Biochemist: The target is a protein containing the N-terminal helix-turn-helix domain of CtsR, from Bacillota: MPNLTDYIEEYLKKLLALSSKKFIEIRRRELAGKFDCVPSQINYVLERRFSPERGYLVESRRGGGGCIRIYRIKPEITGSWREALHVHREEGFEPLKVRQLLQRMADEKIISRREYSLLAVVIHDEPYRLSGIEKSYYRKLQRILFNQALEELLKASY

The starting binder is a nanobody, numbered sequentially along its chain: QVQLVESGGGLVQAGASLRLSCAASGSISDDRLGIMGWYRQAPGKQRELVAAIFLSDGDTNYADSVKGRFTISRDRAKNMVYLQMNSLKPEDTAVYYCNFISAARRGIGDSWGQGTQVTVSS

Computed backbone of the complex, before any changes:
Amino acid sequence: MPNLTDYIEEYLKKLLALSSKKFIEIRRRELAGKFDCVPSQINYVLERRFSPERGYLVESRRGGGGCIRIYRIKPEITGSWREALHVHREEGFEPLKVRQLLQRMADEKIISRREYSLLAVVIHDEPYRLSGIEKSYYRKLQRILFNQALEELLKASY
Amino acid sequence: QVQLVESGGGLVQAGASLRLSCAASGSISDDRLGIMGWYRQAPGKQRELVAAIFLSDGDTNYADSVKGRFTISRDRAKNMVYLQMNSLKPEDTAVYYCNFISAARRGIGDSWGQGTQVTVSS
Repeated sequence: MPNLTDYIEEYLKKLLALSSKKFIEIRRRELAGKFDCVPSQINYVLERRFSPERGYLVESRRGGGGCIRIYRIKPEITGSWREALHVHREEGFEPLKVRQLLQRMADEKIISRREYSLLAVVIHDEPYRLSGIEKSYYRKLQRILFNQALEELLKASY
Repeated sequence: QVQLVESGGGLVQAGASLRLSCAASGSISDDRLGIMGWYRQAPGKQRELVAAIFLSDGDTNYADSVKGRFTISRDRAKNMVYLQMNSLKPEDTAVYYCNFISAARRGIGDSWGQGTQVTVSS
């Protein structure tokens, strides 16, 4: 028997399939109200059923009282993209490992050579050292910039 | 839970216009997450999306084959959804179905009308 999580998932997938955009946008409170559930249940559905591994990217839009956007990612995204998205989602940013991942993505033609070159600058330490930012601070900035750049690249690829 | 009745179909010549109507029974105006749509099915073919309108913000989507010729709209006060079909072609010949997708506590409602025939002669 389908449960509430299955119904919310089905509804969101129908919306996305019918959208003329590459995303849908919906207020979390509105969705929770319609299904008579708490917003945390919506978060649970998004985390479990709309992950990059399943072909989706979810982001919270600033402003708008809890709006979410759900993007569909092309189903041919390889393990290299999933690995990069994993780095994006978790604390554990290691520039050397990320550089190796980017090299594999470029070799597999998942990203272009130009895209690789730009991202490689973001994960290189020298620009941050030249700015005078202390290492403890610039590591966090480096991770944030890389994650945001990767998200934009992924949205553009759809 | 929602009953849909289509009207406005018929036989017309190529280049003519028709306006299909879908009357909805029940309270679809309160379903801000609902989606109204028109689908069509020609003999021997699968049912295909023609147009959809999101009740939340009025966003619309059209099949490529009808863009620029067909317009979906609604009258919230009358619980009506319309499909204005201009510059009709013989390949538009099909049974046209109104569809309503609702989100409800017990699940997803997926309601269909019985269809209305549109025949476009050359």

Where do they meet?

Structural biologist: Mostly on the target's helices, where Tyr11, Leu15, Leu18 and Phe35 offer hydrophobic surface beside charged Lys14, Glu30 and Lys34. Target loops add Ser19, Ser20, Lys21 and Asp36. All three binder CDRs take part. Every structure and change in binding here is computed, not measured. Each mutant is built on and compared with the reference, the best design so far.

Biochemist: What is the verdict on Ile108Val in CDR3: tighter, looser or the same?

Structural biologist: About the same, by prediction. Isoleucine lies against the target's Glu10, Tyr11 and Lys14. Valine, a carbon shorter, lets go of Lys14, apparently at little cost. The starting design remains the reference.

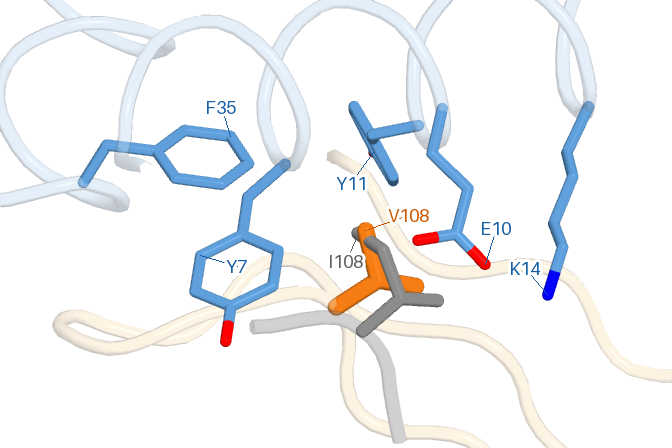
Ile108Val near target Glu10, Tyr11 and Lys14, with the old side chain gray, the new one orange and target residues blue. In every panel, a dashed line is a polar contact in that particular model; the text follows the consensus of the predictions, so the two can differ.

Biochemist: Does Arg32Trp/Arg105Ile/Ile108Val make a weaker binder?

Structural biologist: Yes, it is predicted to be weaker. In the reference, Arg32 in CDR1 and Arg105 in CDR3 form salt bridges with the target's Glu30 and Asp36, which neutral replacements cannot do. The mutant has no reliable pose to inspect. Since Ile108Val alone changes little, suspicion falls on the arginine substitutions. None is kept.

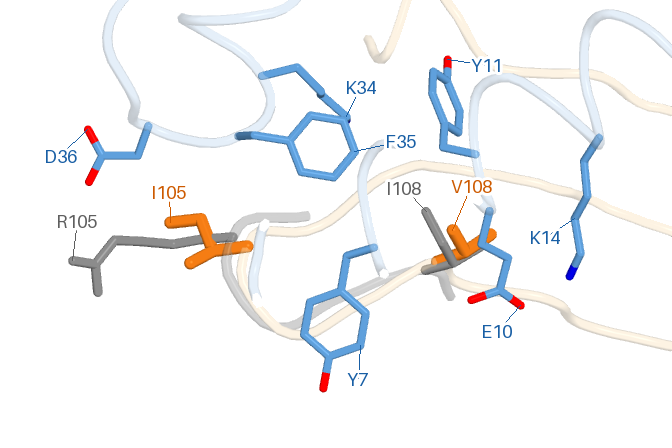
Ile108Val and Arg105Ile beside target Tyr11, Lys14, Phe35 and Asp36.

Biochemist: Could Arg32Val/Asp59Tyr weaken the interaction?

Structural biologist: Yes, it likely does. Valine cannot pair with the target's Glu30, while in CDR2 a bulky ring replaces an aspartate that only grazes the target's Ser20 and Lys21. The complex is too uncertain to say which matters more, and the reference stands.

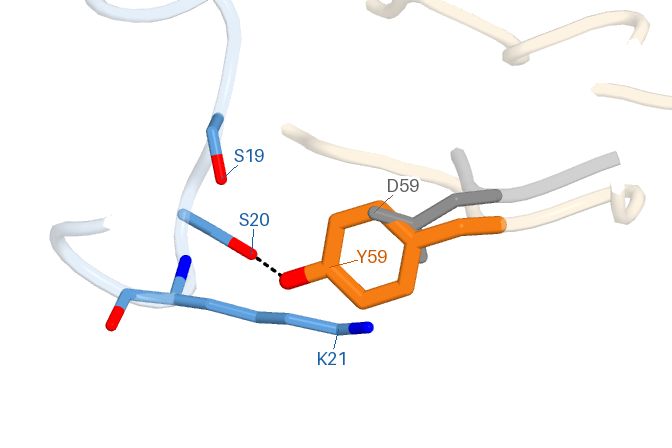
Asp59Tyr next to target Ser19, Ser20 and Lys21.

Biochemist: Does Thr60Glu/Arg105Pro bind more tightly than the reference?

Structural biologist: Yes, it is modelled as tighter and becomes the reference. In CDR2, position 60 loses its backbone hydrogen bond to the target's Ser20, though the binder's Asp59 gains one to that serine's backbone. Proline still rests against the target's Asp36 without the salt bridge, so that charge pair looks dispensable. Proline may stiffen CDR3, but neither substitution can be credited separately.

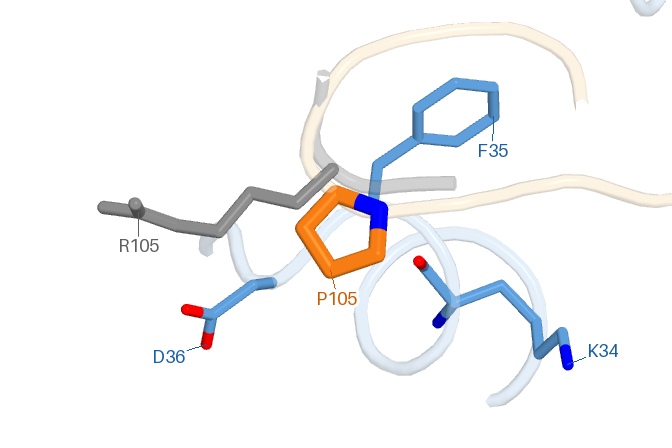
Arg105Pro alongside target Lys34, Phe35 and Asp36.

Biochemist: Is Phe54Met/Ile108Gly a stronger binder than the reference?

Structural biologist: No, weaker in the prediction, so it is dropped. Methionine in CDR2 covers the same target residues as phenylalanine, Leu15, Leu18 and Ser19, but is more flexible. Glycine abandons isoleucine's packing on the target's Glu10, Tyr11 and Lys14. A new salt bridge from binder Asp110 to target Lys14 apparently does not compensate.

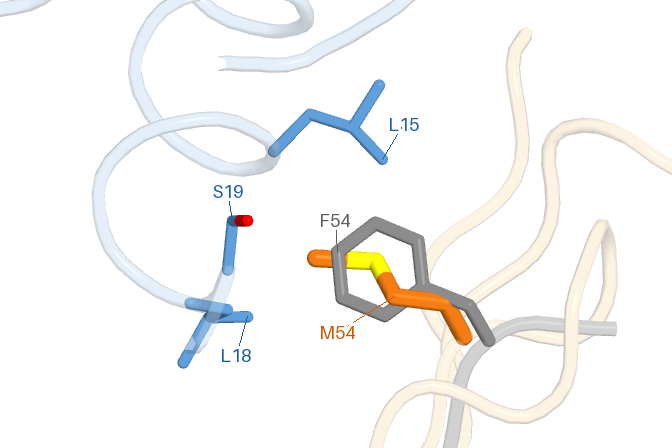
Phe54Met facing target Leu15, Leu18 and Ser19.

Biochemist: And Asp31Leu/Arg32Ile: tighter, looser or the same?

Structural biologist: Looser, as computed. In the reference, these CDR1 neighbours pair with opposite charges on the target, aspartate with Lys34 and arginine with Glu30. Hydrophobic replacements plausibly leave both charges unpartnered, although the mutant cannot be placed with confidence. The reference is unchanged.

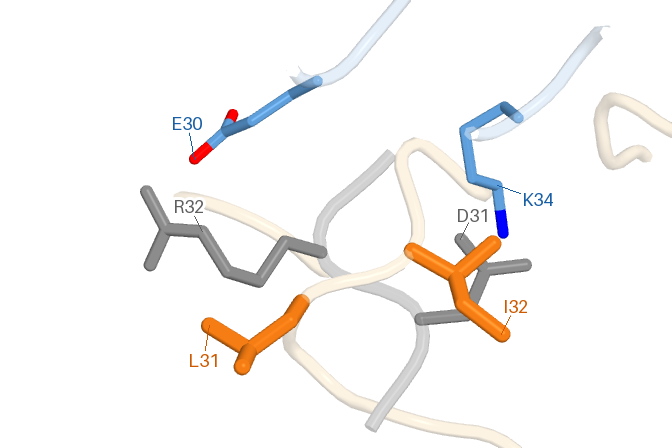
Asp31Leu and Arg32Ile by target Glu30 and Lys34.

Biochemist: Does Ile35Val in CDR1 make the binder weaker?

Structural biologist: No, it is predicted to be stronger, and this is the new reference. Both side chains nestle against the target's Leu15 and Leu18, so the contacts do not explain the gain. Perhaps the smaller branched residue fits with less strain.

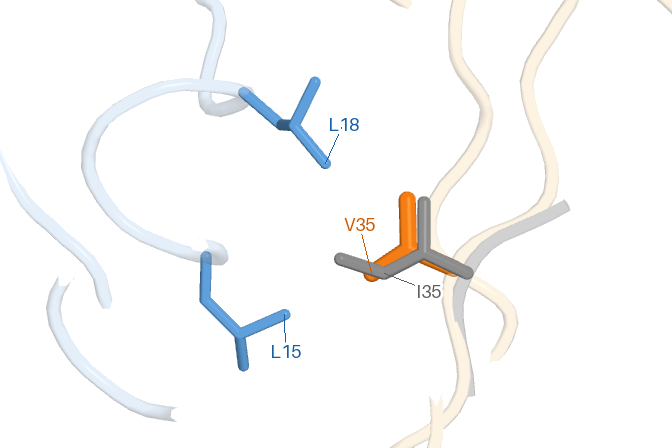
Ile35Val against target Leu15 and Leu18.

Biochemist: Could Asp31Glu/Pro105Phe loosen the complex?

Structural biologist: Yes, it probably loosens it, and neither is carried forward. Glutamate keeps the charge yet loses the salt bridge to the target's Lys34, suggesting that length matters too. Phenylalanine touches the target's Asp36 as proline does. Elsewhere, binder Leu33 slips off target Leu31, and binder Ile108 off target Lys14.

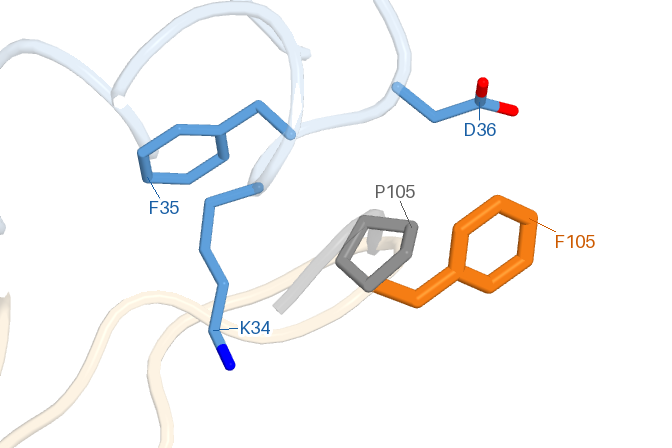
Pro105Phe near target Lys34, Phe35 and Asp36.

Biochemist: Does Asp31Ser/Asp59Glu hold the target more tightly than the reference?

Structural biologist: No, predicted binding is far weaker. Glu59 extends aspartate's contacts with the target loop, adding a hydrogen bond to Ser19 and a salt bridge to Lys21. Serine, however, only brushes the target's Lys34. Losing that charge pair may outweigh the additions, or glutamate may itself be costly. We keep the reference.

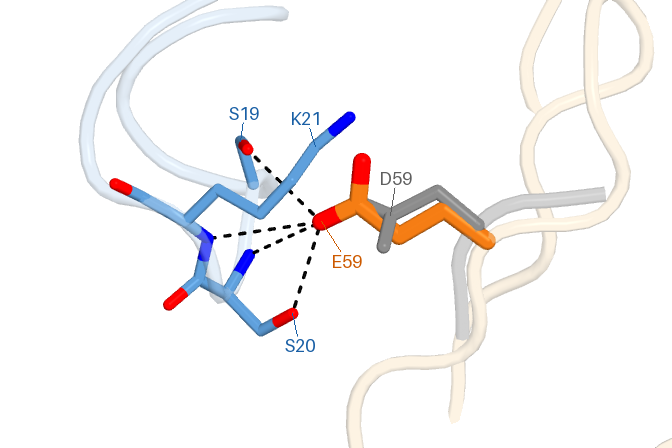
Asp59Glu beside target Ser19, Ser20 and Lys21.

Biochemist: Is Asp31Tyr/Phe54His stronger than the reference?

Structural biologist: No, it is computed to be weaker and is set aside. Tyrosine gives up the salt bridge to the target's Lys34 and finds no lasting contact. Histidine keeps phenylalanine's packing and adds a hydrogen bond to the backbone of target Leu15, but a polar ring may suit that leucine surface less well.

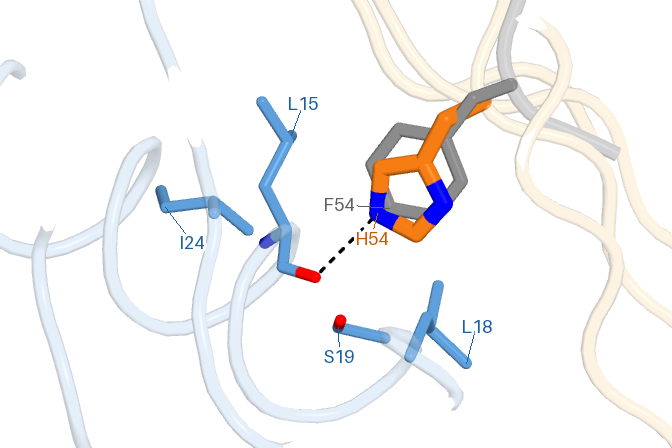
Phe54His among target Leu15, Leu18, Ser19 and Ile24.

Biochemist: What is your verdict on Asp57Ser/Ile101Tyr/Ala104Val?

Structural biologist: Tighter by prediction, so it takes over as the reference. In CDR3, Ile101 reaches only the target's Tyr11, whereas tyrosine spreads across Tyr11, Lys14 and Leu15. Serine in CDR2 surrenders a salt bridge to the target's Lys21, and position 104 stays peripheral. The broader aromatic packing is a plausible cause, though it is not isolated.

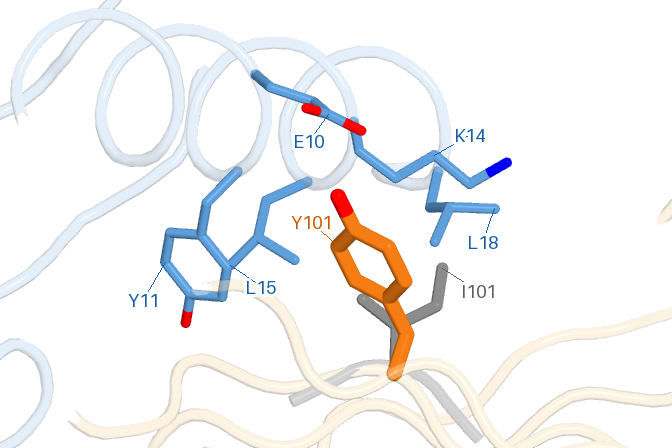
Ile101Tyr with target Tyr11, Lys14, Leu15 and Leu18.

Biochemist: Does Val104Ala/Gly109Ile make a weaker binder?

Structural biologist: No, the expectation is a stronger one, and it becomes the reference. Position 104, alanine again, still just skims the target's Lys34 and Phe35, and neither residue at 109 makes steady contact. Binder Pro105 regains target Asp36, while binder Arg106 leaves target Leu4 and Phe35. A change in CDR3's shape is possible, but the contacts give no clear explanation.

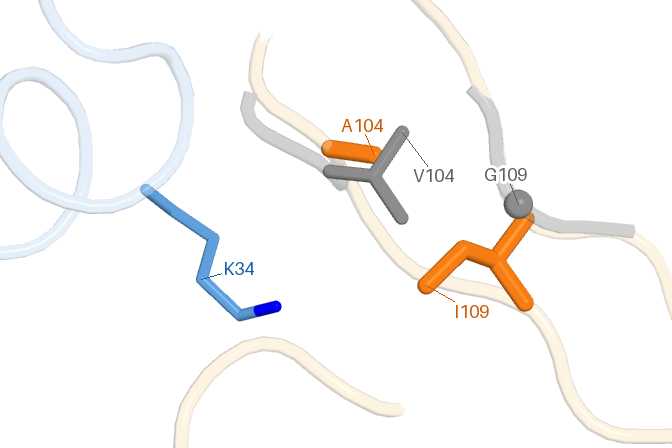
Val104Ala and Gly109Ile, shown with target Lys34.

Biochemist: Could Arg32Ile/Ala103Met weaken the interaction?

Structural biologist: Yes, the predicted loss is large, and both are discarded. Isoleucine still touches the target's Glu30 but cannot form the salt bridge. In CDR3, Ala103 tucks against the target's Tyr11, Lys34 and Phe35, its backbone hydrogen-bonding to Lys34. Methionine reaches target Tyr7 but loses Lys34, perhaps because its bulk pushes the loop away.

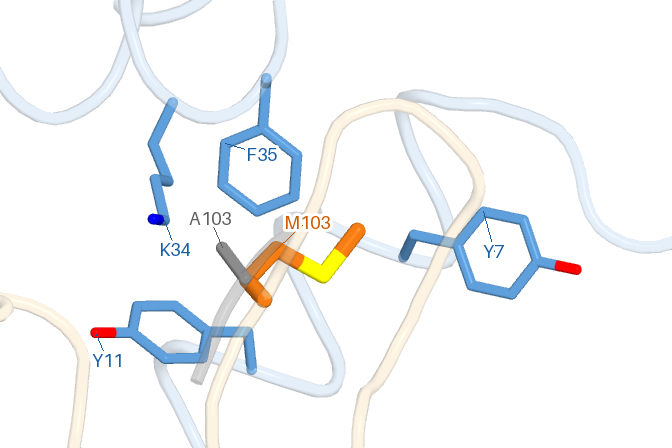
Ala103Met amid target Tyr7, Tyr11, Lys34 and Phe35.

Biochemist: Does Asn61Ile/Ser102Trp bind more tightly than the reference?

Structural biologist: No, modelled binding is much weaker, so the reference holds. Asn61 in CDR2 hydrogen-bonds to the backbone of target Leu18, which isoleucine's side chain cannot do. Ser102 in CDR3 lightly touches the target's Tyr11 and Lys34, where tryptophan might not fit. Without a trustworthy pose, both reasons are conjecture.

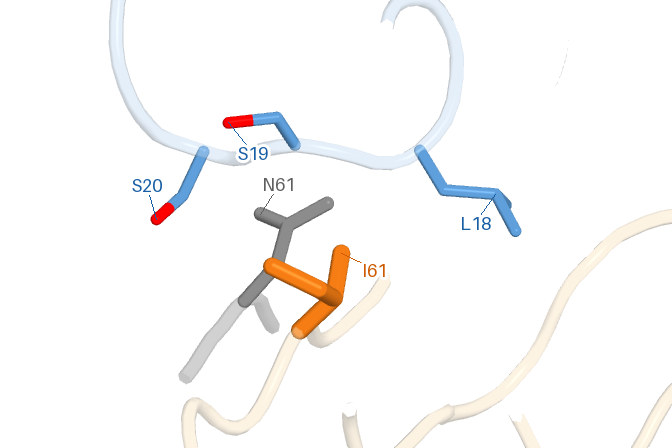
Asn61Ile next to target Leu18, Ser19 and Ser20.

Biochemist: Is Asp31Tyr/Phe54Val a stronger binder than the reference?

Structural biologist: No, far weaker in the prediction, and it is not kept. Tyrosine again forfeits the salt bridge to the target's Lys34. Valine seems too short to replace phenylalanine, losing the target's Leu15, Leu18 and Ser19. Binder Val35 also comes off target Leu15, and binder Glu60 and Asn61 off target Ser20.

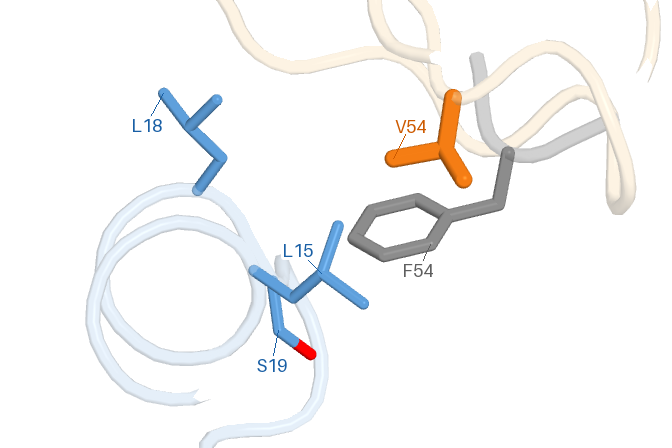
Phe54Val opposite target Leu15, Leu18 and Ser19.

Biochemist: Which design comes out best overall?

Structural biologist: The one carrying Ile35Val/Asp57Ser/Thr60Glu/Ile101Tyr/Arg105Pro/Gly109Ile. It has a confidently modelled interface and is predicted to bind far better than the start.

Its sequence is: QVQLVESGGGLVQAGASLRLSCAASGSISDDRLGVMGWYRQAPGKQRELVAAIFLSSGDENYADSVKGRFTISRDRAKNMVYLQMNSLKPEDTAVYYCNFYSAAPRGIIDSWGQGTQVTVSS

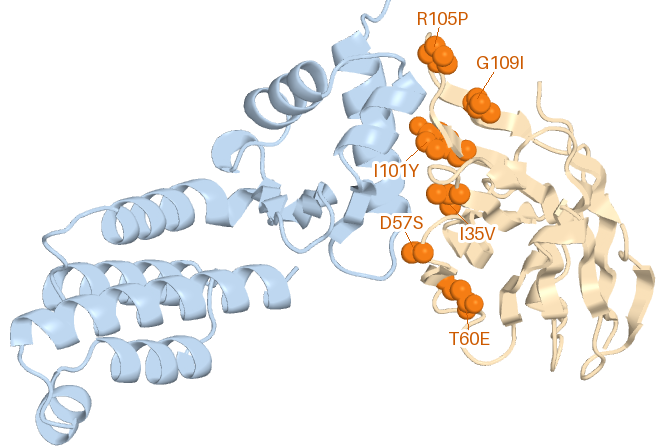
The final complex, with the target pale blue, the binder pale orange and side chains that differ from the start as orange spheres.

Biochemist: So what does this target want from a binder?

Structural biologist: The predictions favor a fitted hydrophobic core with specific polar contacts around it. The binder's Val35 and Phe54 cover the target's Leu15 and Leu18, and Tyr101 spans the target's Tyr11, Lys14 and Leu15. A small residue at binder position 103 and a branched hydrophobic one at 108 sit by the target's Tyr11 and Phe35.

Around that core, they favor binder Asp31 facing target Lys34, Arg32 facing target Glu30, and Asn61 bonding to the backbone of target Leu18. Salt bridges from binder positions 57 and 105 appear expendable, and proline suits 105.

They disfavor replacing the binder's Asp31 or Arg32, shrinking Phe54, stripping 108 to glycine, or adding bulk at 102 or 103. Those warnings all come from combined substitutions, so each position's share is inferred. Only Ile35Val improves predicted binding in isolation.